The target was a Malassezia protein containing an IMS import disulfide relay-system CHCH-CHCH-like Cx9C domain. Its site was a largely helical surface mixing nonpolar and charged side chains.

Target sequence: MEPLMESVGKQCQDQLAVFQRCIYVHRNDPASCTQPQQELAKCASNAVPMLQTIKRTCGHLIREYDQCLAANKDASSDELAVQCTSKLRALAECAEAVKLNSQTA

Starting minibinder, 91 residues: NSIIELLILFIGLFISGHGKLATKILKAAVKGDPKKDIEELLEEFKEANKENPTAATELRKIVKLLQKAKSEEEKAKVLEEAGIAFLLRML

Predicted structure:
């Protein structure tokens, strides 16, 4: 089974390259790269048809992860990794479960 | 969010079948490659995102997890998980 990010990397190489170059060139003004970012997002949605469903089903886990990051912004890198990795893993497991259900249906 | 964009870049390289290259780029970013292009990007991302400390905190976490990873499979898992979060936030 192909990982979600591998599909994006295979199908969206041009959009990733444009985005990467933009961020490198405009590193002092990342807002200048909104258009390449939007093109990458559009390509990723086509490359991973279940992406909208994953966001709908698993989006609350994104917020929990972000809340953990904010609560630990002053923690050491070791403590940050200890405290917030399970939140990120839960999100990834949710996304994988949604993907697997779509393939067996 | 500018730091999320940088991580999507690293993850895109890794997932597109260039895992060894992506790992070298991420190691250079962590260790301060002699060229300093990636280290310079990290410093400037910290400056551009000081009003958004959550993004800088996530980058710090991902770098730490990559440093602790014992195999290429563990690194790929870290990048895949971070990449999913980036894609969903980007939407």
């Amino acid at each position: 089974m192909e990982p979600l990010m591998e599909s994006v990397g295979k199908q969206c190489q041009d959009q990733l390259a444009v985005f990467q170059r933009c961020i490198y060139v405009h590193r002092n003004d990342p807002a200048s790269c909104t258009q390449p970012q939007q093109e990458l997002a559009k390509c990723a949605s086509n490359a991973v048809p279940m992406l909208q469903t994953i966001k709908r089903t698993c989006g609350h886990l994104i917020r929990e992860y972000d809340q953990c990051l904010a609560a630990n912004k002053d923690a050491s890198s070791d403590e940050l990794a200890v405290q917030c990795t399970s939140k990120l893993r839960a999100l990834a497991e949710c996304a994988e479960a949604v993907k697997l259900n779509s393939q067996t249906a | 969010n500018s730091i999320i964009e940088l991580l999507i870049l690293f993850i895109g390289l890794f997932i597109s079948g260039h895992g060894k290259l992506a790992t070298k780029i991420l190691k250079a970013a962590v260790k301060g490659d002699p060229k300093k292009d990636i280290e310079e990007l990290l410093e400037e991302f910290k400056e551009a995102n000081k009003e958004n400390p959550t993004a800088a905190t996530e980058l710090r976490k991902i770098v730490k997890l990559l440093q602790k990873a014992k195999s290429e499979e563990e690194k790929a898992k870290v990048l895949e998980e971070a990449g999913i979060a980036f894609l969903l936030r980007m939407l």

All structures and effects on binding were computed, not measured. Each design was built on and compared with the reference, the best design so far, initially the starting sequence. Residues belong to the binder unless identified as the target's.

The first design changed Glu44 to Thr, outside the interface, and Ile84 to Thr in helix 5, where isoleucine lay against target Leu4 and Ala92. With these edits, predicted binding weakened. The binder shifted and Thr84 kept only target Leu4, suggesting poorer nonpolar coverage, although neither edit was tested alone.

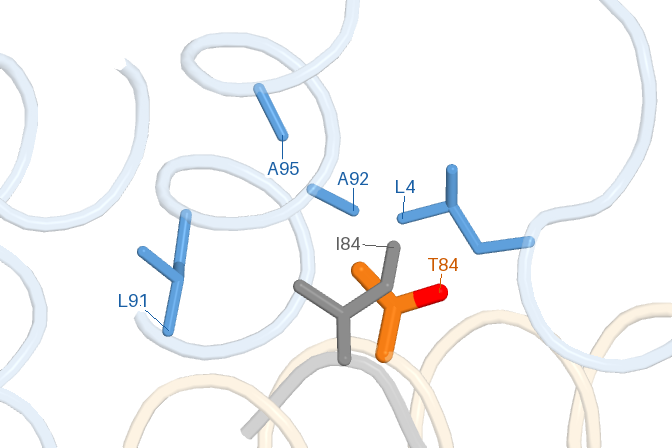
Ile84 to Thr (old side chain gray, new orange) beside target Leu4, Leu91, Ala92 and Ala95 (blue). Dashes in these pictures mark polar contacts in a single prediction; only those that persist from model to model count as bonds in the text.

The second design combined Asp37 to Leu and Phe45 to Tyr, both outside the interface, with Lys64 to Gln and Leu91 to Glu. Lys64 had formed a salt bridge with target Asp78, while Leu91 touched target Ala41 and Lys55. The prediction was essentially flat. In a shifted pose, Gln64 hydrogen-bonded to target Asp78 and Met90 took over the backbone bond to target Lys55, perhaps offsetting the losses.

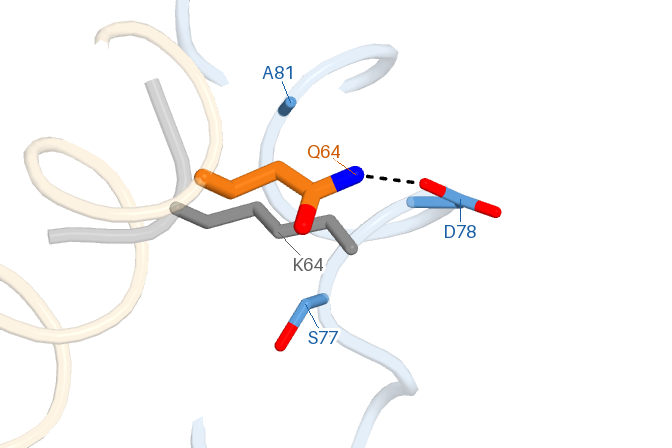
Lys64 to Gln beside target Ser77, Asp78 and Ala81.

Glu5 to Trp altered a helix 1 position with no steady partner. The computed consequence was roughly preserved binding. The binder moved, but tryptophan also found no lasting contact.

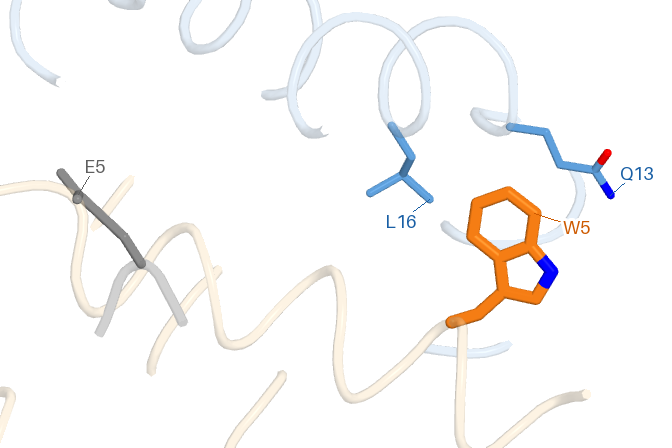
Glu5 to Trp near target Gln13 and Leu16, with the old binder overlaid on the new pose.

Leu9 to Phe and Gly83 to Tyr replaced residues that rested on target Gln20 and grazed target Met5, respectively. Modelled binding after these edits was weaker. Tyr83 packed against target Met5 and bonded to its backbone, but Phe9 disengaged. Either bulky ring may have fitted poorly.

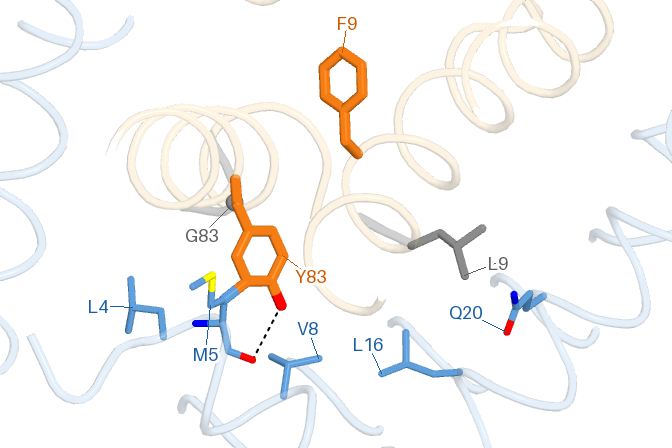
Gly83 to Tyr and Leu9 to Phe with target Leu4, Met5, Val8, Leu16 and Gln20.

The fifth design paired Glu81 to Tyr with Leu91 to Tyr at the binder's tail. Glu81 had touched target Leu88 and Ala92 and formed a salt bridge with target Arg89. In this binder, the pair reduced predicted binding. No reliable pose emerged to explain why.

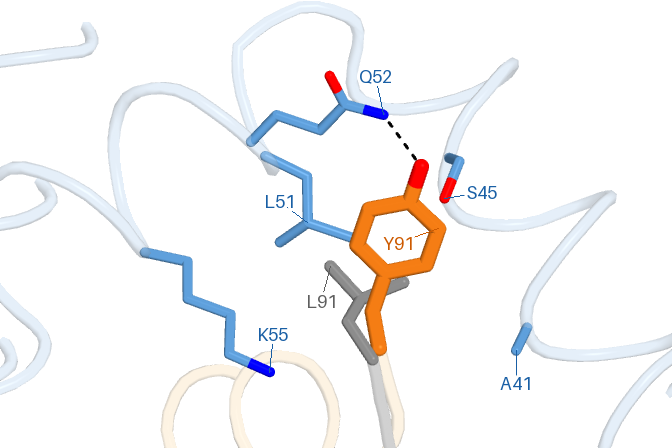
Leu91 to Tyr near target Ala41, Leu51 and Lys55.

Leu88 to Ser changed a helix 5 residue seated among target Ile54, Ile62 and Leu91. With serine, computed binding weakened. Of those partners only Ile62 remained, so a small polar side chain probably left this hydrophobic patch underfilled.

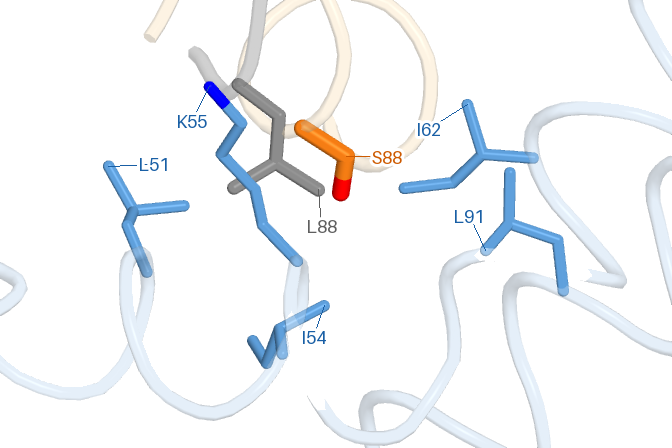
Leu88 to Ser among target Ile54, Ile62 and Leu91.

The seventh design put Leu88 to Trp in the same patch, alongside Glu44 to Trp, Glu58 to Trp and Ala85 to Tyr. Glu58 had hydrogen-bonded to target Tyr65, and Ala85 had brushed target Leu88 and Leu91. The prediction was sharply down. The complex could not be modelled with confidence, leaving crowding by the aromatic rings only a conjecture.

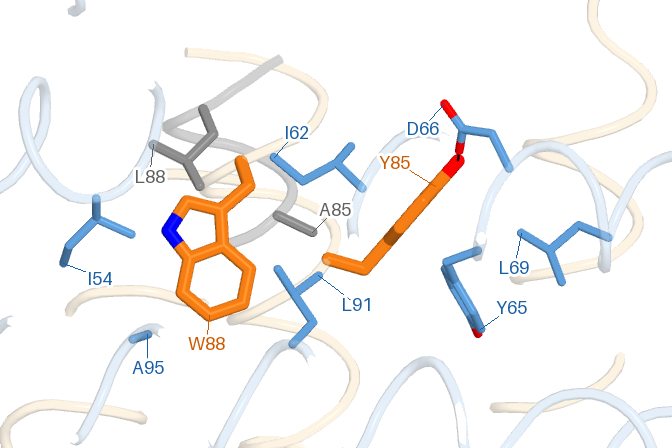
Leu88 to Trp and Ala85 to Tyr near target Ile54, Ile62, Tyr65 and Leu91.

Glu81 to Trp, made alone, replaced the salt-bridge partner of target Arg89. The predicted consequence was strengthened binding, and this design became the reference. Trp81 lay across target Leu88, Arg89 and Ala92, where burying a broad ring apparently outweighed the lost charge pair.

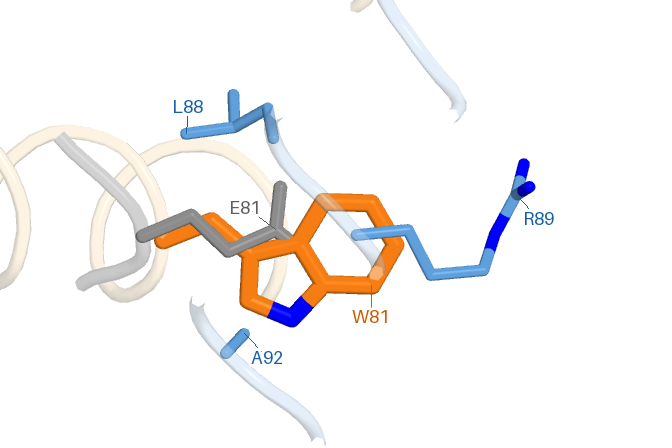
Glu81 to Trp beside target Leu88, Arg89 and Ala92.

The ninth design made Leu9 to Asn, Glu80 to Asn, Gly83 to Ala and Arg89 to Lys. Glu80 had engaged target Pro3, Leu4 and Met5, and Arg89 target Asp66; the other two made glancing contacts. Binding after these edits was predicted to be weaker. Lys89 kept the salt bridge and Ala83 met target Met5, but Asn9 had no partner and Asn80 scarcely reached the target, a possible source of the loss.

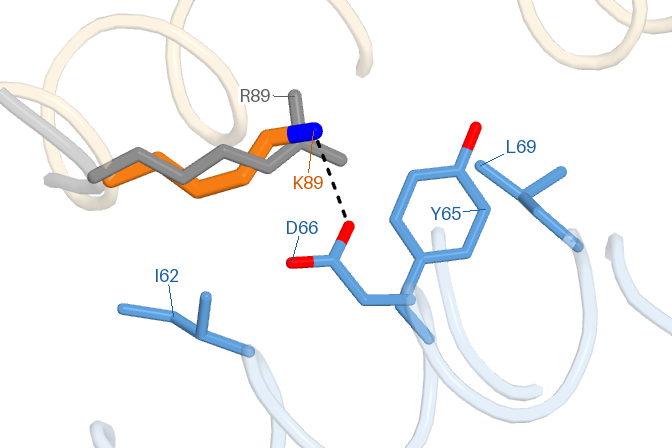
Arg89 to Lys near target Ile62, Tyr65 and Asp66.

Next came Glu58 to Gln, Trp81 to Phe, Ala85 to Met and Leu91 to Tyr. On the target, Glu58 had bonded to Tyr65, Trp81 covered Arg89, Ala85 skimmed Tyr65, and the tail leucine touched Ala41 and Leu51. In this binder, the set greatly reduced modelled binding. Met85 added packing, but Gln58 lost target Tyr65, Phe81 target Arg89, and Tyr91 target Ala41. Any of these changes could have contributed.

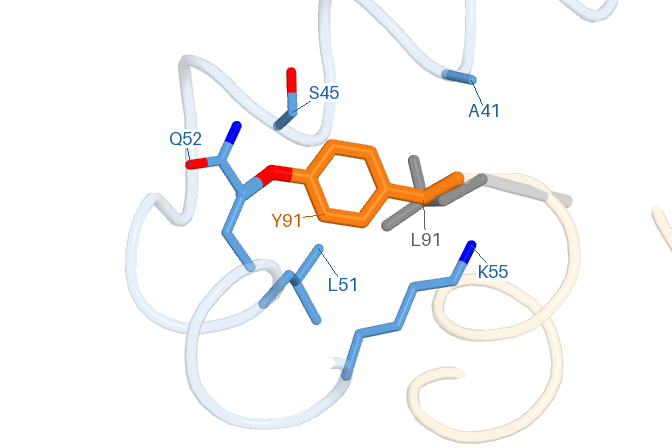
Leu91 to Tyr near target Ala41, Leu51, Gln52 and Lys55.

The eleventh design joined Lys20 to Glu, at an unengaged helix 2 position, with Lys61 to Leu in helix 4, where lysine lay among target Tyr65, Leu69, Leu80 and Cys84. With both edits, predicted binding improved greatly, giving a new reference. Leu61 packed against target Tyr65, Leu80 and Ala81, and Glu20 reached target Tyr24. Leucine plausibly avoided burying a charge in nonpolar surroundings, though the two contributions were not separated.

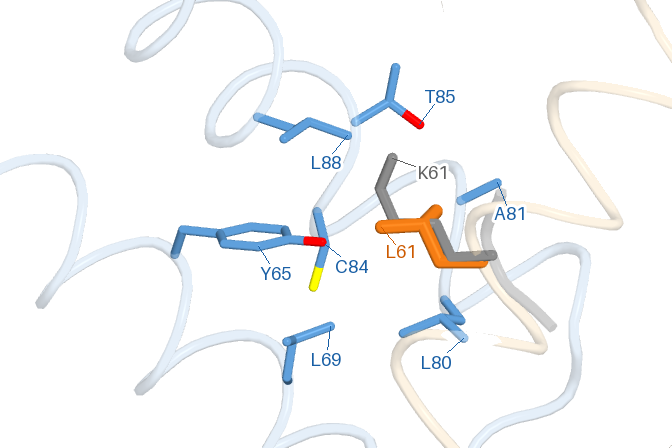
Lys61 to Leu among target Tyr65, Leu69, Leu80, Ala81 and Cys84.

Gly17 to Arg, Thr57 to Leu, Arg89 to Ser and Leu91 to Trp followed. The old residues' target partners included, respectively, Arg27 (faintly), Leu80, Asp66 and Leu51. The prediction was steeply down. Arg17 reached target Pro30 and Trp91 spread further, but Ser89 lost the salt bridge, Leu57 left target Leu80, and Arg60 lost its bonds to the target backbone. These losses probably outweighed the added packing.

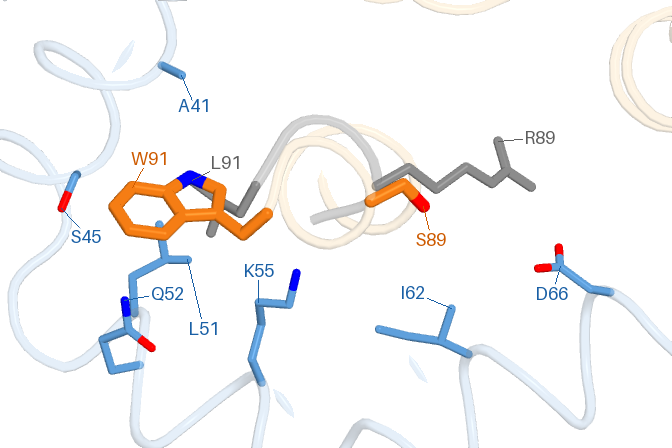
Leu91 to Trp and Arg89 to Ser with target Ala41, Leu51, Lys55, Ile62 and Asp66.

The thirteenth design made Leu6 to Phe, Leu9 to Asn and Phe14 to Asn in helix 1, plus Leu91 to Gln. Leu6 had touched target Gly9, Leu9 target Gln20, and Phe14 target Phe19, Gln37 and Leu40. The computed consequence was stronger binding, and all four edits entered the reference. Phe6 extended over target Val8, Gly9, Gln13 and Leu16, while Asn9 and Asn14 hydrogen-bonded to target Gln20 and Gln37. Glu20 also paired with target Arg27. Together these gains may have outweighed looser contact at Gln91.

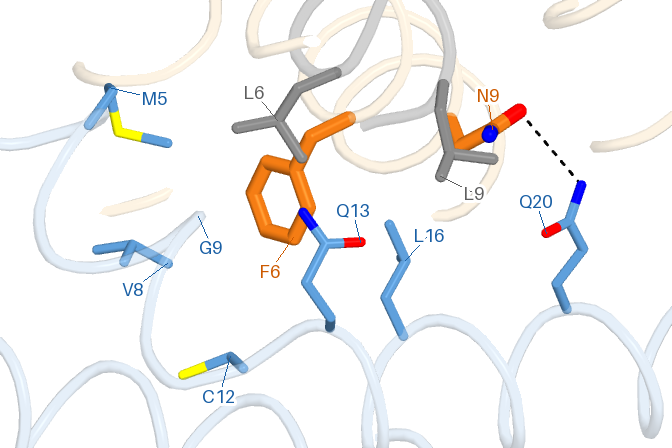
Leu6 to Phe and Leu9 to Asn along target Val8, Gly9, Gln13, Leu16 and Gln20.

Asn9 to Ile replaced the amide bonded to target Gln20. Predicted binding afterwards was about the same, and the reference was kept. Ile9 rested on target Leu16 and Gln20, so packing seemingly substituted for hydrogen bonding.

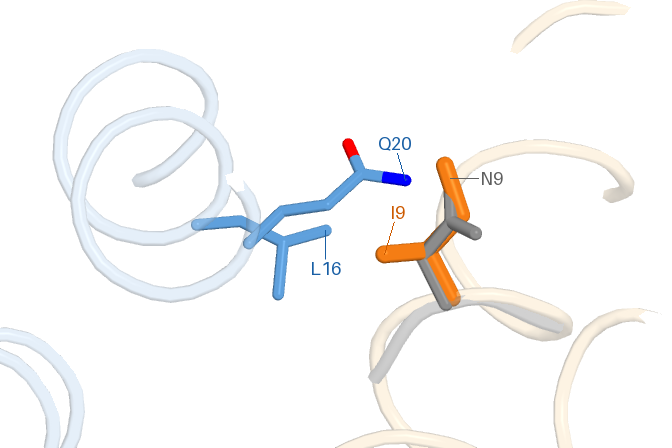
Asn9 to Ile beside target Leu16 and Gln20.

Leu13 to Ala shortened a side chain touching target Leu16, Phe19, Gln20 and Ile23. In this binder, the edit scarcely altered expected binding and was not retained. Alanine still met target Phe19 and Gln20, suggesting that leucine's extra reach added little.

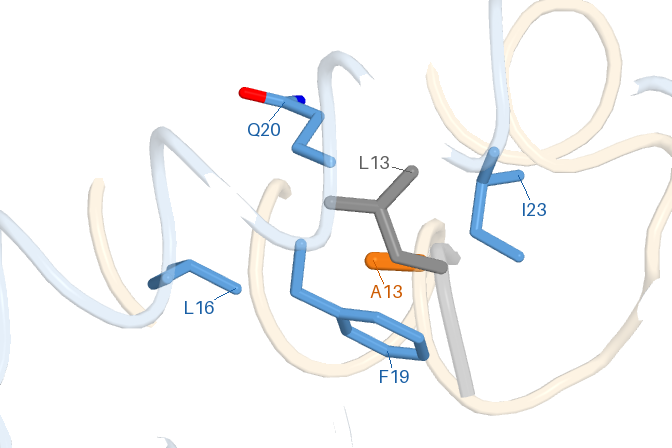
Leu13 to Ala beside target Leu16, Phe19, Gln20 and Ile23.

Leu65 to Tyr and Arg89 to Asn changed a residue resting on target Thr85 and another engaging target Ile62 and Asp66. With this pair, predicted binding weakened greatly. Tyr65 gained a hydrogen bond to target Thr85, but Asn89 hardly reached its partners. The broken salt bridge was a likely cause, though a cost from tyrosine could not be excluded.

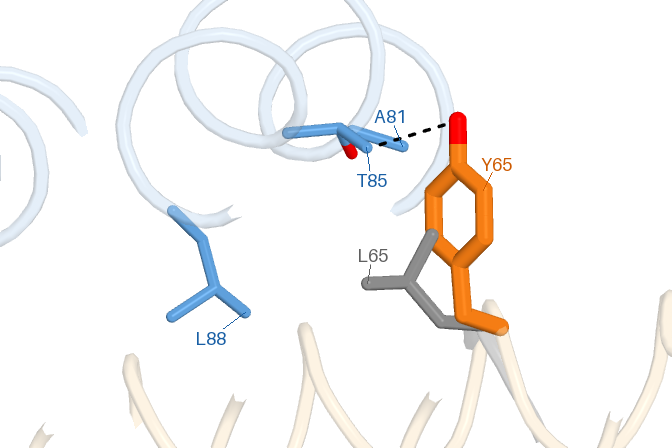
Leu65 to Tyr near target Ala81, Thr85 and Leu88.

Leu13 to Val revisited the leucine spanning target Leu16, Phe19, Gln20 and Ile23. The prediction was about flat, leaving the reference unchanged. Like alanine, valine kept target Phe19 and Gln20, again implying tolerance for smaller nonpolar residues.

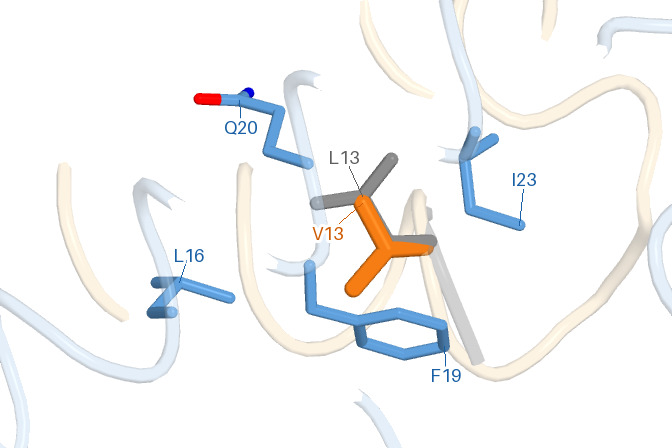
Leu13 to Val beside target Leu16, Phe19, Gln20 and Ile23.

The thirteenth design was the best overall, with a confidently modelled interface and far stronger predicted binding than the start. It carried Leu6 to Phe, Leu9 to Asn, Phe14 to Asn, Lys20 to Glu, Lys61 to Leu, Glu81 to Trp and Leu91 to Gln.

Final sequence: NSIIEFLINFIGLNISGHGELATKILKAAVKGDPKKDIEELLEEFKEANKENPTAATELRLIVKLLQKAKSEEEKAKVLEWAGIAFLLRMQ

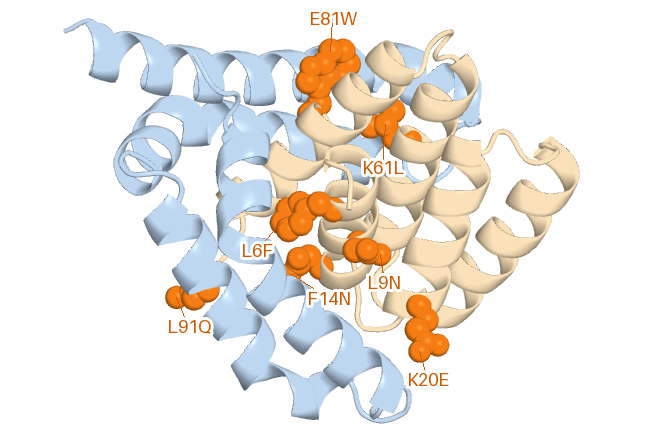
The final complex, with the target pale blue, the binder pale orange and side chains differing from the start as orange spheres.

Overall, the predictions favored a nonpolar core on helices 4 and 5. Single edits supported tryptophan at 81, over target Leu88, Arg89 and Ala92, and leucine at 88, against target Ile54, Ile62 and Leu91. Combined edits pointed less directly to Leu61 and Ile84, and to polar links around them: a positive residue at 89 for target Asp66, Glu58 for target Tyr65, and Arg60 for the target backbone.

On helices 1 and 2, the favored design placed an aromatic ring at 6, an amide at 14 facing target Gln37, and an acid at 20 beside target Tyr24 and Arg27. Position 9 accepted asparagine or isoleucine, and 13 accepted smaller aliphatic residues. The predictions disfavored designs with small polar residues at 84 or 88, no charge at 89, or bulky residues at 85 alongside replacement of Glu58.